# An antibody Fv against sirohydrochlorin cobaltochelatase

The binder covers a surface of sirohydrochlorin cobaltochelatase, from unclassified Candidatus Omnitrophota, formed mainly by two helices, a strand and the adjoining loops. Acidic and basic side chains lie among exposed nonpolar ones.

Target sequence: MKRAVVLIGHGSHLTKADDAIGRVVYSLRKKEPDTVVEIAFLEIRSPNIPESIELVLSQGAEEVVLVPYFVQTGRHVVEDVPKIVSEAQAKHPGEKIRLAEYLGFDERIVSVVYDRIRKARER

Starting Fv, heavy-chain and light-chain variable domains: VH: EVQLVESGGGLVQPGGSLRLSCAASGFKSKNGLMHWVRQAPGKGLEWVGWIITKSGSTDYADSVKGRFTISADTSKNTAYLQMNSLRAEDTAVYYCARQGFRVFYWGQGTLVTVSS VL: DIQMTQSPSSLSASVGDRVTITCRASQDIFGMLAWYQQKPGKAPKLLIYSDDRLQSGVPSRFSGSGSGTDFTLTISSLQPEDFATYYCQQRFSLRFTFGQGTKVEIK

The predicted pose of the binder on its target:
Amino acid sequence: MKRAVVLIGHGSHLTKADDAIGRVVYSLRKKEPDTVVEIAFLEIRSPNIPESIELVLSQGAEEVVLVPYFVQTGRHVVEDVPKIVSEAQAKHPGEKIRLAEYLGFDERIVSVVYDRIRKARER
Amino acid sequence: EVQLVESGGGLVQPGGSLRLSCAASGFKSKNGLMHWVRQAPGKGLEWVGWIITKSGSTDYADSVKGRFTISADTSKNTAYLQMNSLRAEDTAVYYCARQGFRVFYWGQGTLVTVSS
Amino acid sequence: DIQMTQSPSSLSASVGDRVTITCRASQDIFGMLAWYQQKPGKAPKLLIYSDDRLQSGVPSRFSGSGSGTDFTLTISSLQPEDFATYYCQQRFSLRFTFGQGTKVEIK
Repeated sequence: MKRAVVLIGHGSHLTKADDAIGRVVYSLRKKEPDTVVEIAFLEIRSPNIPESIELVLSQGAEEVVLVPYFVQTGRHVVEDVPKIVSEAQAKHPGEKIRLAEYLGFDERIVSVVYDRIRKARER
Repeated sequence: EVQLVESGGGLVQPGGSLRLSCAASGFKSKNGLMHWVRQAPGKGLEWVGWIITKSGSTDYADSVKGRFTISADTSKNTAYLQMNSLRAEDTAVYYCARQGFRVFYWGQGTLVTVSS
Repeated sequence: DIQMTQSPSSLSASVGDRVTITCRASQDIFGMLAWYQQKPGKAPKLLIYSDDRLQSGVPSRFSGSGSGTDFTLTISSLQPEDFATYYCQQRFSLRFTFGQGTKVEIK
């Protein structure tokens, strides 16, 4: 099965704003080498979410899973992203387009926070 | 069989205009991400621009921005490169390319010569 | 834009030699790097994508490695059909950039 994963970032004019999401994409591609992993942006940068869905489907993806790369909730997580994905599914009624939960909270995030506190104290 | 065929190259004077076509065949979808890439004689590869054919979104290299326009006619499965205000340094073989599923397809190229 | 620097610009080698070509990006590109082979008068041919993934139909003597900003293409045992020019390409940004090329010639 040809599977695609689309990580959703906010988008920014800043040169290095995508460093974190880029590292996640790299790791996912190594872990799942047969899966296409791409980034879509809510604003400013291309591709946007509808464009990225069209692109992976046009390339032959049989399943698309979108993952909102956000730690905090808000209008984008609750309203904008679900609406955009729902409209894309309506335009592609036979296609498997799935929206995952946003990142939110996970115990592993607490471990990352501790590591950052520790490193800051060591400076 | 997936195929990309460029056409429309030729000899043109500086300041002139030329329109290249990239005809796609054998793709599952008429929509896609299409790139133009050029190569001056004896030189390396230089990206020119891209189009997302469904939305019409485009981007261009700084060296051609304002002079070149990329468009597409999805009903003909064809992308276009409109080149205006041509300069001698625009002399190159022009390739079209299309992003596939873990693969990147190239055409054979069409030569554009800008000379008096 | 992301600058790609290839080394060397050219090299001479014999059939059977191990050949190594390097490519450096001006910033982290997160393994979103491709390697191409180009012969005179032909379009570039994709060899390696995602820094180390071999394209279907490409001989296993080709391999890619690297991370962050530094990447390597290796030909383990050079064959007569491998004399060509090689390019790296970053694909992190859709504003693609290429290395200047490495010409591999017969010694």

Numbering runs sequentially along each chain and follows no antibody scheme. All structures and binding effects described here are computed, and none is a laboratory measurement. Each round makes substitutions in the reference, meaning the best design so far, and is compared with it.

## The heavy-chain loops and the edges of the site

Round 1 makes heavy-chain S57R/R102M in the starting design, and predicted binding rises. In CDR-H2, S57 hydrogen-bonds to target E51, whereas R57 packs against it and forms salt bridges with both E51 and E54. A long, positive side chain suits these glutamates, which lie one helical turn apart.

In CDR-H3, R102 has a salt bridge to target D34 and a hydrogen bond to the P33 backbone. M102 gives these up but lies along the whole target stretch from P33 to V36. The binder also shifts, losing the contacts of heavy-chain S29 and N31 with target S58. Neither substitution can be credited alone, and both enter the reference.

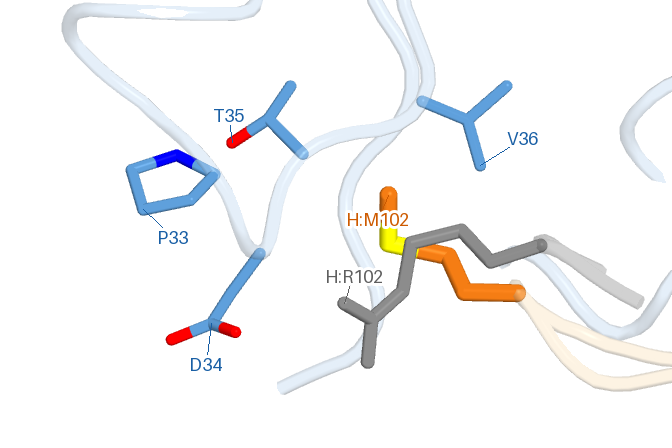
Heavy-chain R102M beside target P33, D34, T35 and V36, with the old side chain gray, the new one orange and target residues blue. The close-ups each come from a single predicted structure, whose polar contacts are dashed; the text follows the consensus of the predictions, so the two can differ.

Round 2 tests heavy-chain G100Q/F101N, and the modelled grip loosens sharply. The CDR-H3 ring of F101 rests against target K2, R3, V36 and A61, while its backbone hydrogen-bonds to that of Q59. The smaller, polar N101 only grazes this region, and Q100 adds little contact over glycine. The binder shifts, and heavy-chain I52 leaves target L55. Lost aromatic packing is a likely cause, though the substitutions are not separated here. The reference stays.

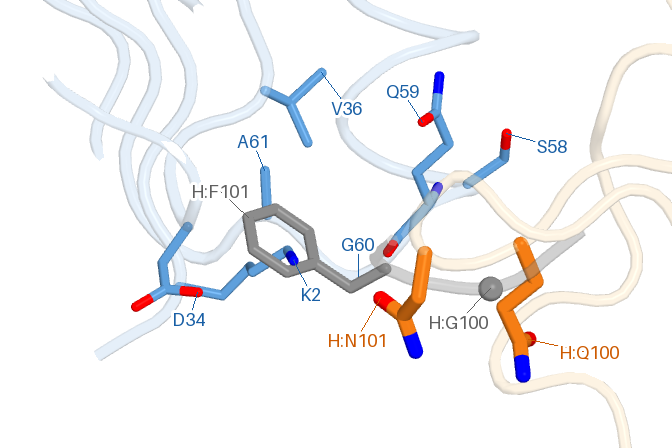
Heavy-chain G100Q/F101N near target K2, V36, S58, Q59, G60 and A61.

With heavy-chain F101N/light-chain F30Y in round 3, the binder is predicted to grip far worse. This time N101 keeps the backbone bond to target Q59 and hydrogen-bonds to K2, but the ring's packing is again gone and the binder again moves. In CDR-L1, Y30 retains the phenylalanine's contacts with target D19 and G22 and loses R23. F101N is common to this large loss and the previous one, which suggests that polar contacts cannot replace the ring. Neither substitution is kept.

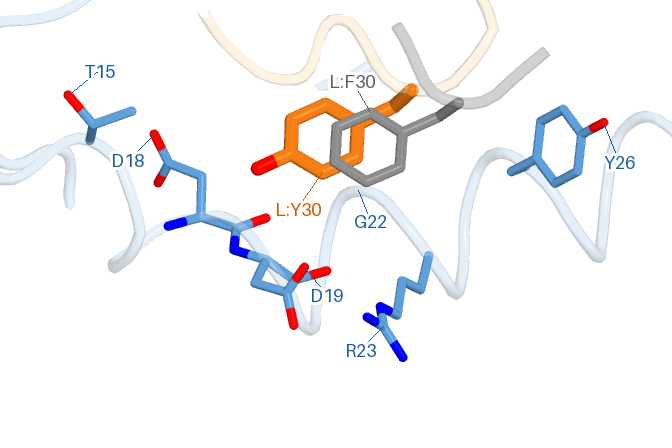
Light-chain F30Y beside target D18, D19, G22, R23 and Y26.

In round 4, heavy-chain L33N/S55E greatly hinders predicted binding. In the reference, L33 of CDR-H1 lies against target L55 and Q59, and S55 of CDR-H2 hydrogen-bonds to target E54. The variant cannot be placed reliably on the target, so its contacts are unknown. Plausibly, asparagine removes useful nonpolar surface while glutamate brings a repelling charge next to target E54. The pair is discarded.

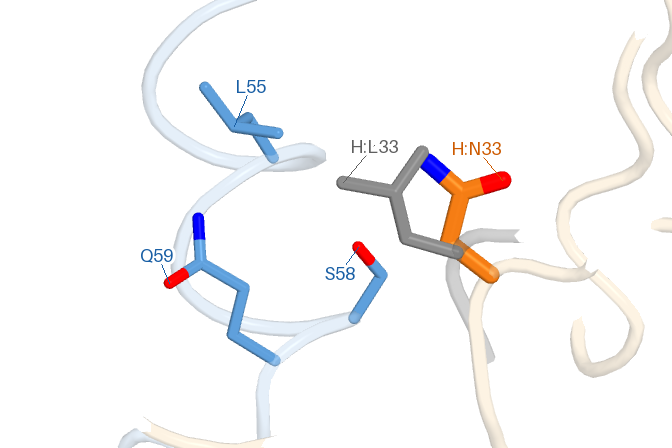
Heavy-chain L33N with target L55, S58 and Q59.

Carrying heavy-chain K54F/R57W, the round 5 variant is expected to bind no differently from the reference. K54 only brushes target H92, while F54 packs against both H92 and E54. W57 gives up the arginine's salt bridges but covers target P47 and E51 and hydrogen-bonds to the latter. The bond from heavy-chain S55 to target E54 also disappears. Added packing seems to offset the lost polar interactions, so positive charge is apparently not the only way to cover this acidic patch. The reference keeps K54 and R57.

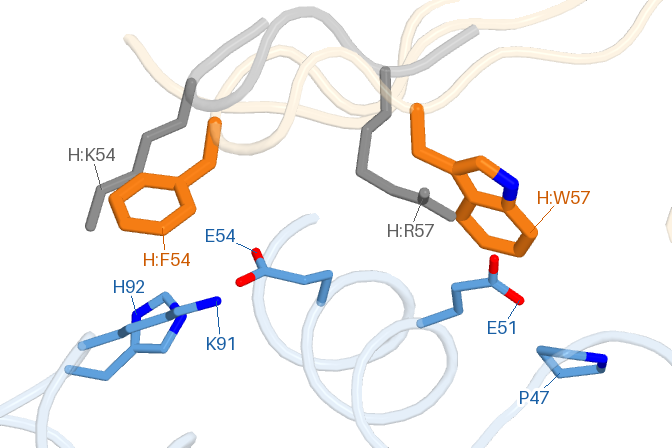
Heavy-chain K54F/R57W with target P47, E51, E54, K91 and H92.

## The centre, around target E38, L55 and Q59

Round 6 introduces light-chain M32R/L94Y, and computed binding rises. In CDR-L3, L94 packs only against target L55. Y94 keeps that contact, extends to target E38 and hydrogen-bonds to E38 and Q59. Its ring and hydroxyl suit a spot where a leucine borders polar side chains.

In CDR-L1, R32 lies against target R29 as methionine does and adds a salt bridge to E38, at the price of bringing like charges together. Elsewhere, heavy-chain Q99 gains a hydrogen bond to target Q59, and light-chain S50 loses one to target K30. Both substitutions are carried forward, although this round cannot apportion the gain.

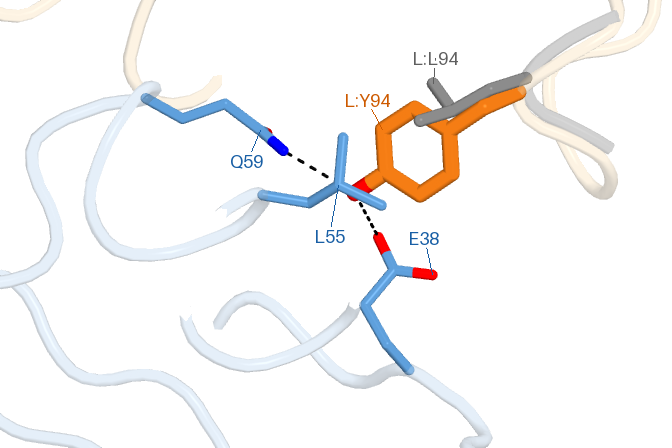
Light-chain L94Y with target E38, L55 and Q59.

Round 7 tests heavy-chain G100Q alone, and the predicted grip loosens. Glycine scarcely meets target Q59, and glutamine merely skims Q59 and K2. Its neighbours change more: heavy-chain F101 trades its backbone-to-backbone bond with target Q59 for other local contacts, and heavy-chain M102 leaves target D34. Glycine may permit a CDR-H3 shape that a side chain disturbs. The loss is smaller than in round 2, consistent with an added cost of F101N there, although the reference has since changed. G100 stays.

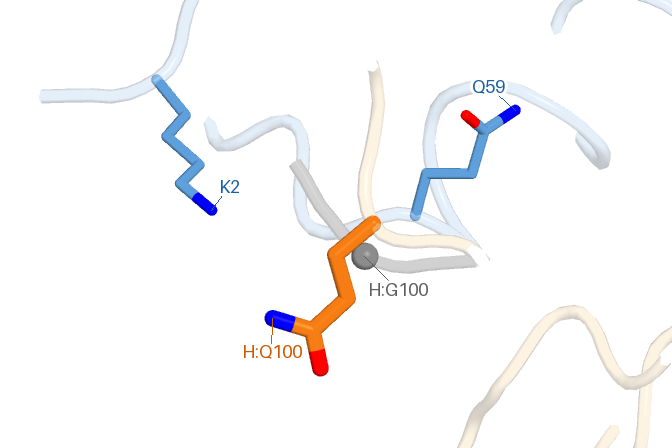
Heavy-chain G100Q near target K2 and Q59.

With light-chain Y94R in round 8, the modelled binder grips much worse. Arginine still touches target L55 but loses the tyrosine's hydrogen bonds to E38 and Q59, and no salt bridge to E38 replaces them. Heavy-chain W50 and I52 also leave target L55, and heavy-chain L33 leaves target Q59. The disturbance thus appears to spread across the centre, outweighing new packing by light-chain F30. Y94 is retained.

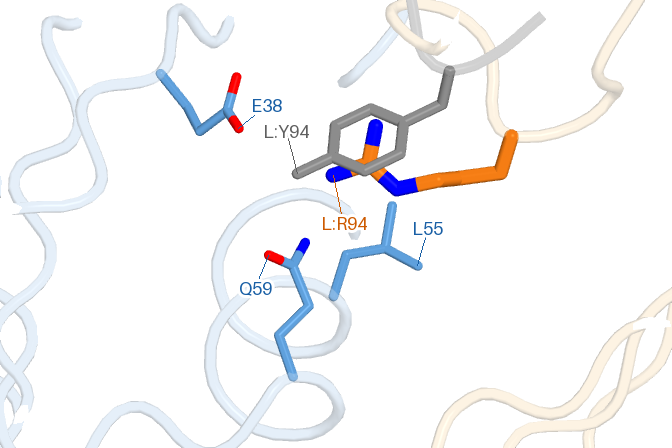
Light-chain Y94R with target E38, L55 and Q59.

## The light-chain loops and neighbouring CDR-H3

In round 9, light-chain G31Y/R32Q is neutral for predicted binding. Y31 packs against target Y26, which glycine hardly reaches. Q32 loses the salt bridge to target E38, but it hydrogen-bonds to R29 and removes the like-charge pairing there. These changes may cancel, or each may matter little. The reference is unchanged.

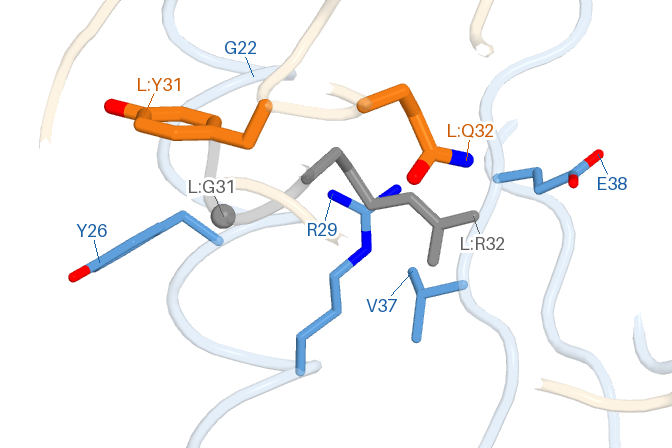
Light-chain G31Y/R32Q with target G22, Y26, R29, V37 and E38.

Carrying light-chain D52R/Y94W, the round 10 variant is predicted to be a weaker binder than the reference. In CDR-L2, reversing the charge of D52 removes its salt bridge to target K30 and leaves arginine just grazing target Y26. W94 packs against target L55 and Q59 but lacks the hydrogen bonds of the tyrosine. Either loss could account for the result, and neither substitution is adopted.

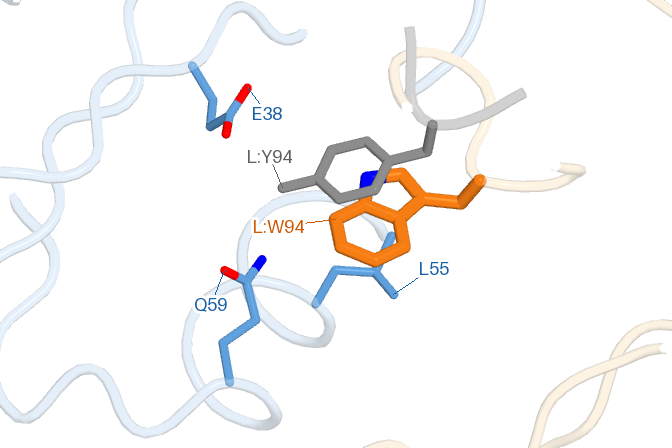
Light-chain Y94W with target E38, L55 and Q59.

Given light-chain R53A in round 11, computed binding stays level. R53 of CDR-L2 rests on target P33, hydrogen-bonds to its backbone and forms a salt bridge with D34, while alanine makes no lasting contact. Such bonds at an interface edge may be worth little because water competes for them. New hydrogen bonds, from light-chain R32 to the target V37 backbone and from light-chain S50 to target R29, may also compensate. The reference keeps R53.

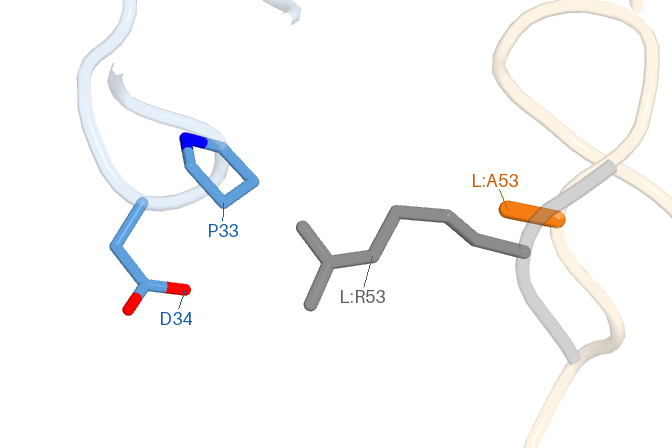
Light-chain R53A beside target P33 and D34.

Round 12 makes light-chain Y94N, and the modelled grip loosens. Asparagine keeps contact with target L55 but bonds to neither E38 nor Q59, presumably because it is too short. Heavy-chain Q99 also loses its bond to target Q59. Polarity alone seems insufficient here without the reach that the tyrosine ring gives its hydroxyl. Y94 stays.

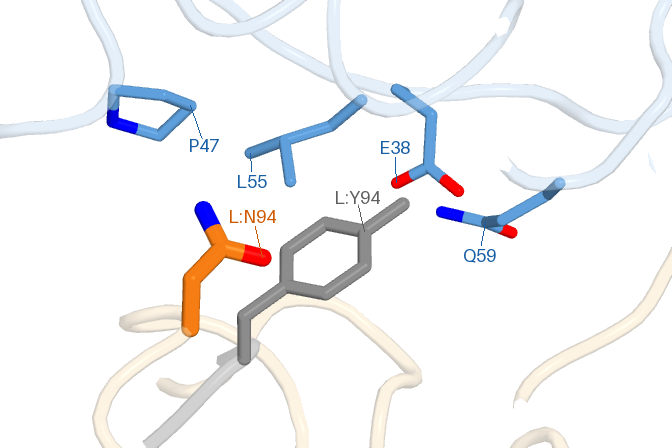
Light-chain Y94N with target E38, P47, L55 and Q59.

With heavy-chain G100N/light-chain D51N in round 13, the binder is expected to grip worse. N100 gains a hydrogen bond to target K2 that glycine cannot offer from a side chain. D51 lies loosely by target Y26 and K30, and the neutral N51 brushes only Y26. These direct contacts do not explain the decline. Replacing glycine may again disturb CDR-H3, as inferred in round 7, or removing a negative charge near target K30 may matter. Both substitutions are dropped.

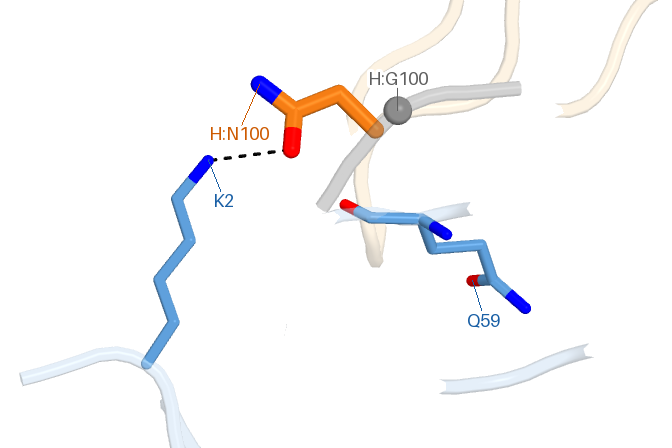
Heavy-chain G100N near target K2 and Q59.

## The helix faces at target R29 and S58

In round 14, light-chain F92Q helps predicted binding. F92 of CDR-L3 packs against target I39, whereas Q92 hydrogen-bonds to target R29. A neutral amide can accept a bond from arginine without adding charge near light-chain R32. That residue also gains a bond to the target V37 backbone, and light-chain S50 regains its backbone bond to target K30. The improvement belongs to this single substitution, though it may act partly through these other contacts. Q92 joins the reference.

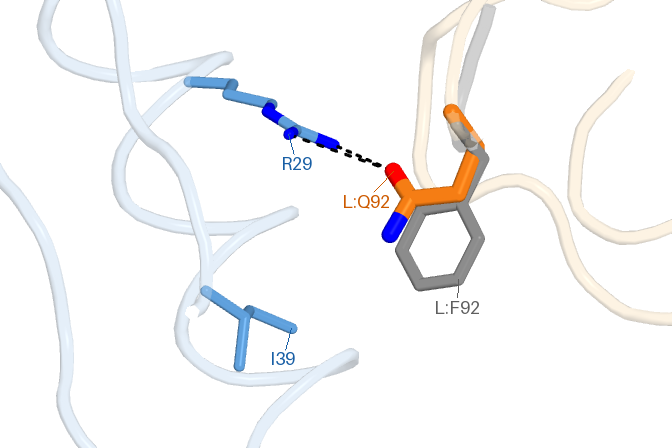
Light-chain F92Q with target R29 and I39.

Carrying heavy-chain G32D, the round 15 variant is predicted to bind much like the reference. At this CDR-H1 position, glycine and aspartate both only skim target S58, so the new charge finds no partner. Heavy-chain Q99 loses its hydrogen bond to target Q59 without evident cost. Glycine is retained.

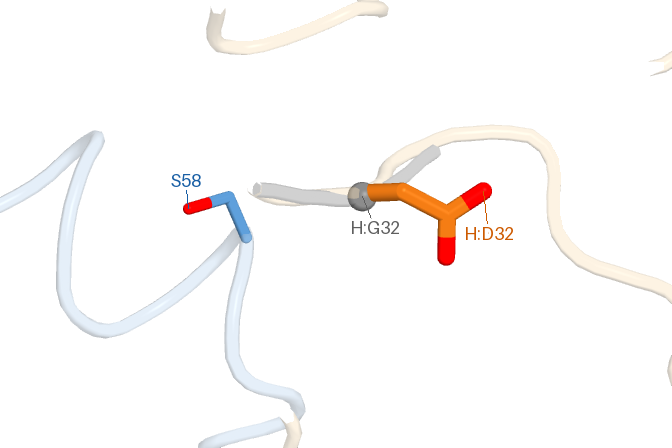
Heavy-chain G32D beside target S58.

Round 16 makes the reversion light-chain R32M, and computed binding stays level. Methionine keeps the packing against target R29 and loses the salt bridge to E38 and the bond to the V37 backbone. Relief of repulsion from target R29 may balance those losses. The result points to light-chain L94Y as the likely source of the round 6 gain, with the caveat that Q92 is now present. The reference keeps R32.

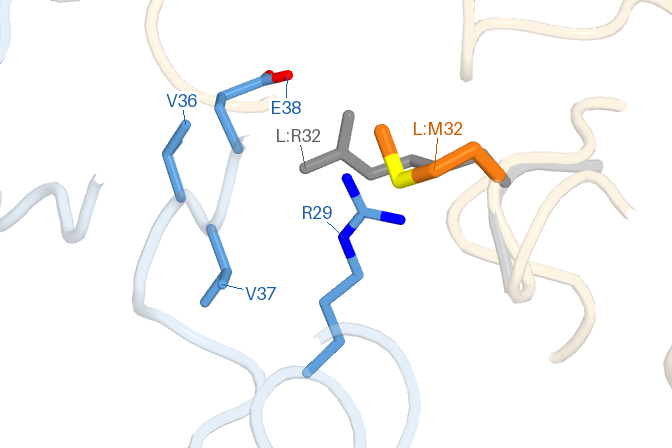
Light-chain R32M with target R29, V36, V37 and E38.

## The whole interface

The best design is the round 14 variant, which carries heavy-chain S57R/R102M and light-chain M32R/F92Q/L94Y. It is predicted to bind far better than the starting Fv, and its interface is modelled with confidence.

Final sequence: VH: EVQLVESGGGLVQPGGSLRLSCAASGFKSKNGLMHWVRQAPGKGLEWVGWIITKSGRTDYADSVKGRFTISADTSKNTAYLQMNSLRAEDTAVYYCARQGFMVFYWGQGTLVTVSS VL: DIQMTQSPSSLSASVGDRVTITCRASQDIFGRLAWYQQKPGKAPKLLIYSDDRLQSGVPSRFSGSGSGTDFTLTISSLQPEDFATYYCQQRQSYRFTFGQGTKVEIK

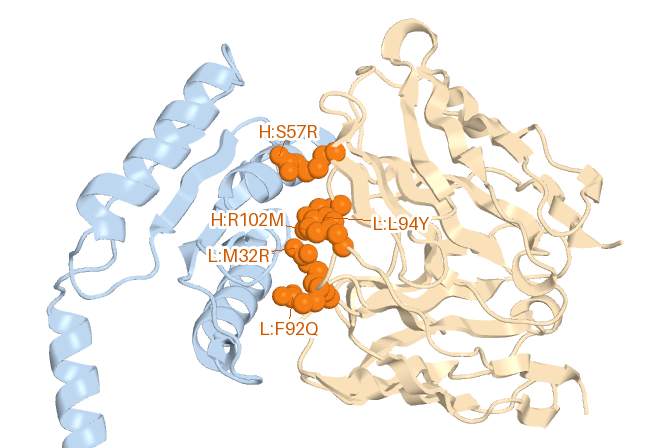
The final complex, with the target pale blue, the binder pale orange and side chains that differ from the start as orange spheres.

The predictions favor tyrosine at light-chain 94, where it covers target L55 and bonds to E38 and Q59, and glutamine at light-chain 92, facing target R29. They also favor glycine at heavy-chain 100. On evidence from paired substitutions, they support an aromatic ring at heavy-chain 101 against target K2, R3, V36 and A61. Heavy-chain R57 and M102 are favored together, covering target E51 and E54 and the P33 to V36 stretch respectively, although aromatic residues at heavy-chain 54 and 57 do about as well. Light-chain 31, 32 and 53 and heavy-chain 32 tolerate the changes tried.

The predictions disfavor arginine or asparagine at light-chain 94 and glutamine at heavy-chain 100. With less certainty about the individual causes, they also argue against asparagine in place of heavy-chain F101 or L33, an acid at heavy-chain 55 beside target E54, and a base at light-chain 52 near target K30.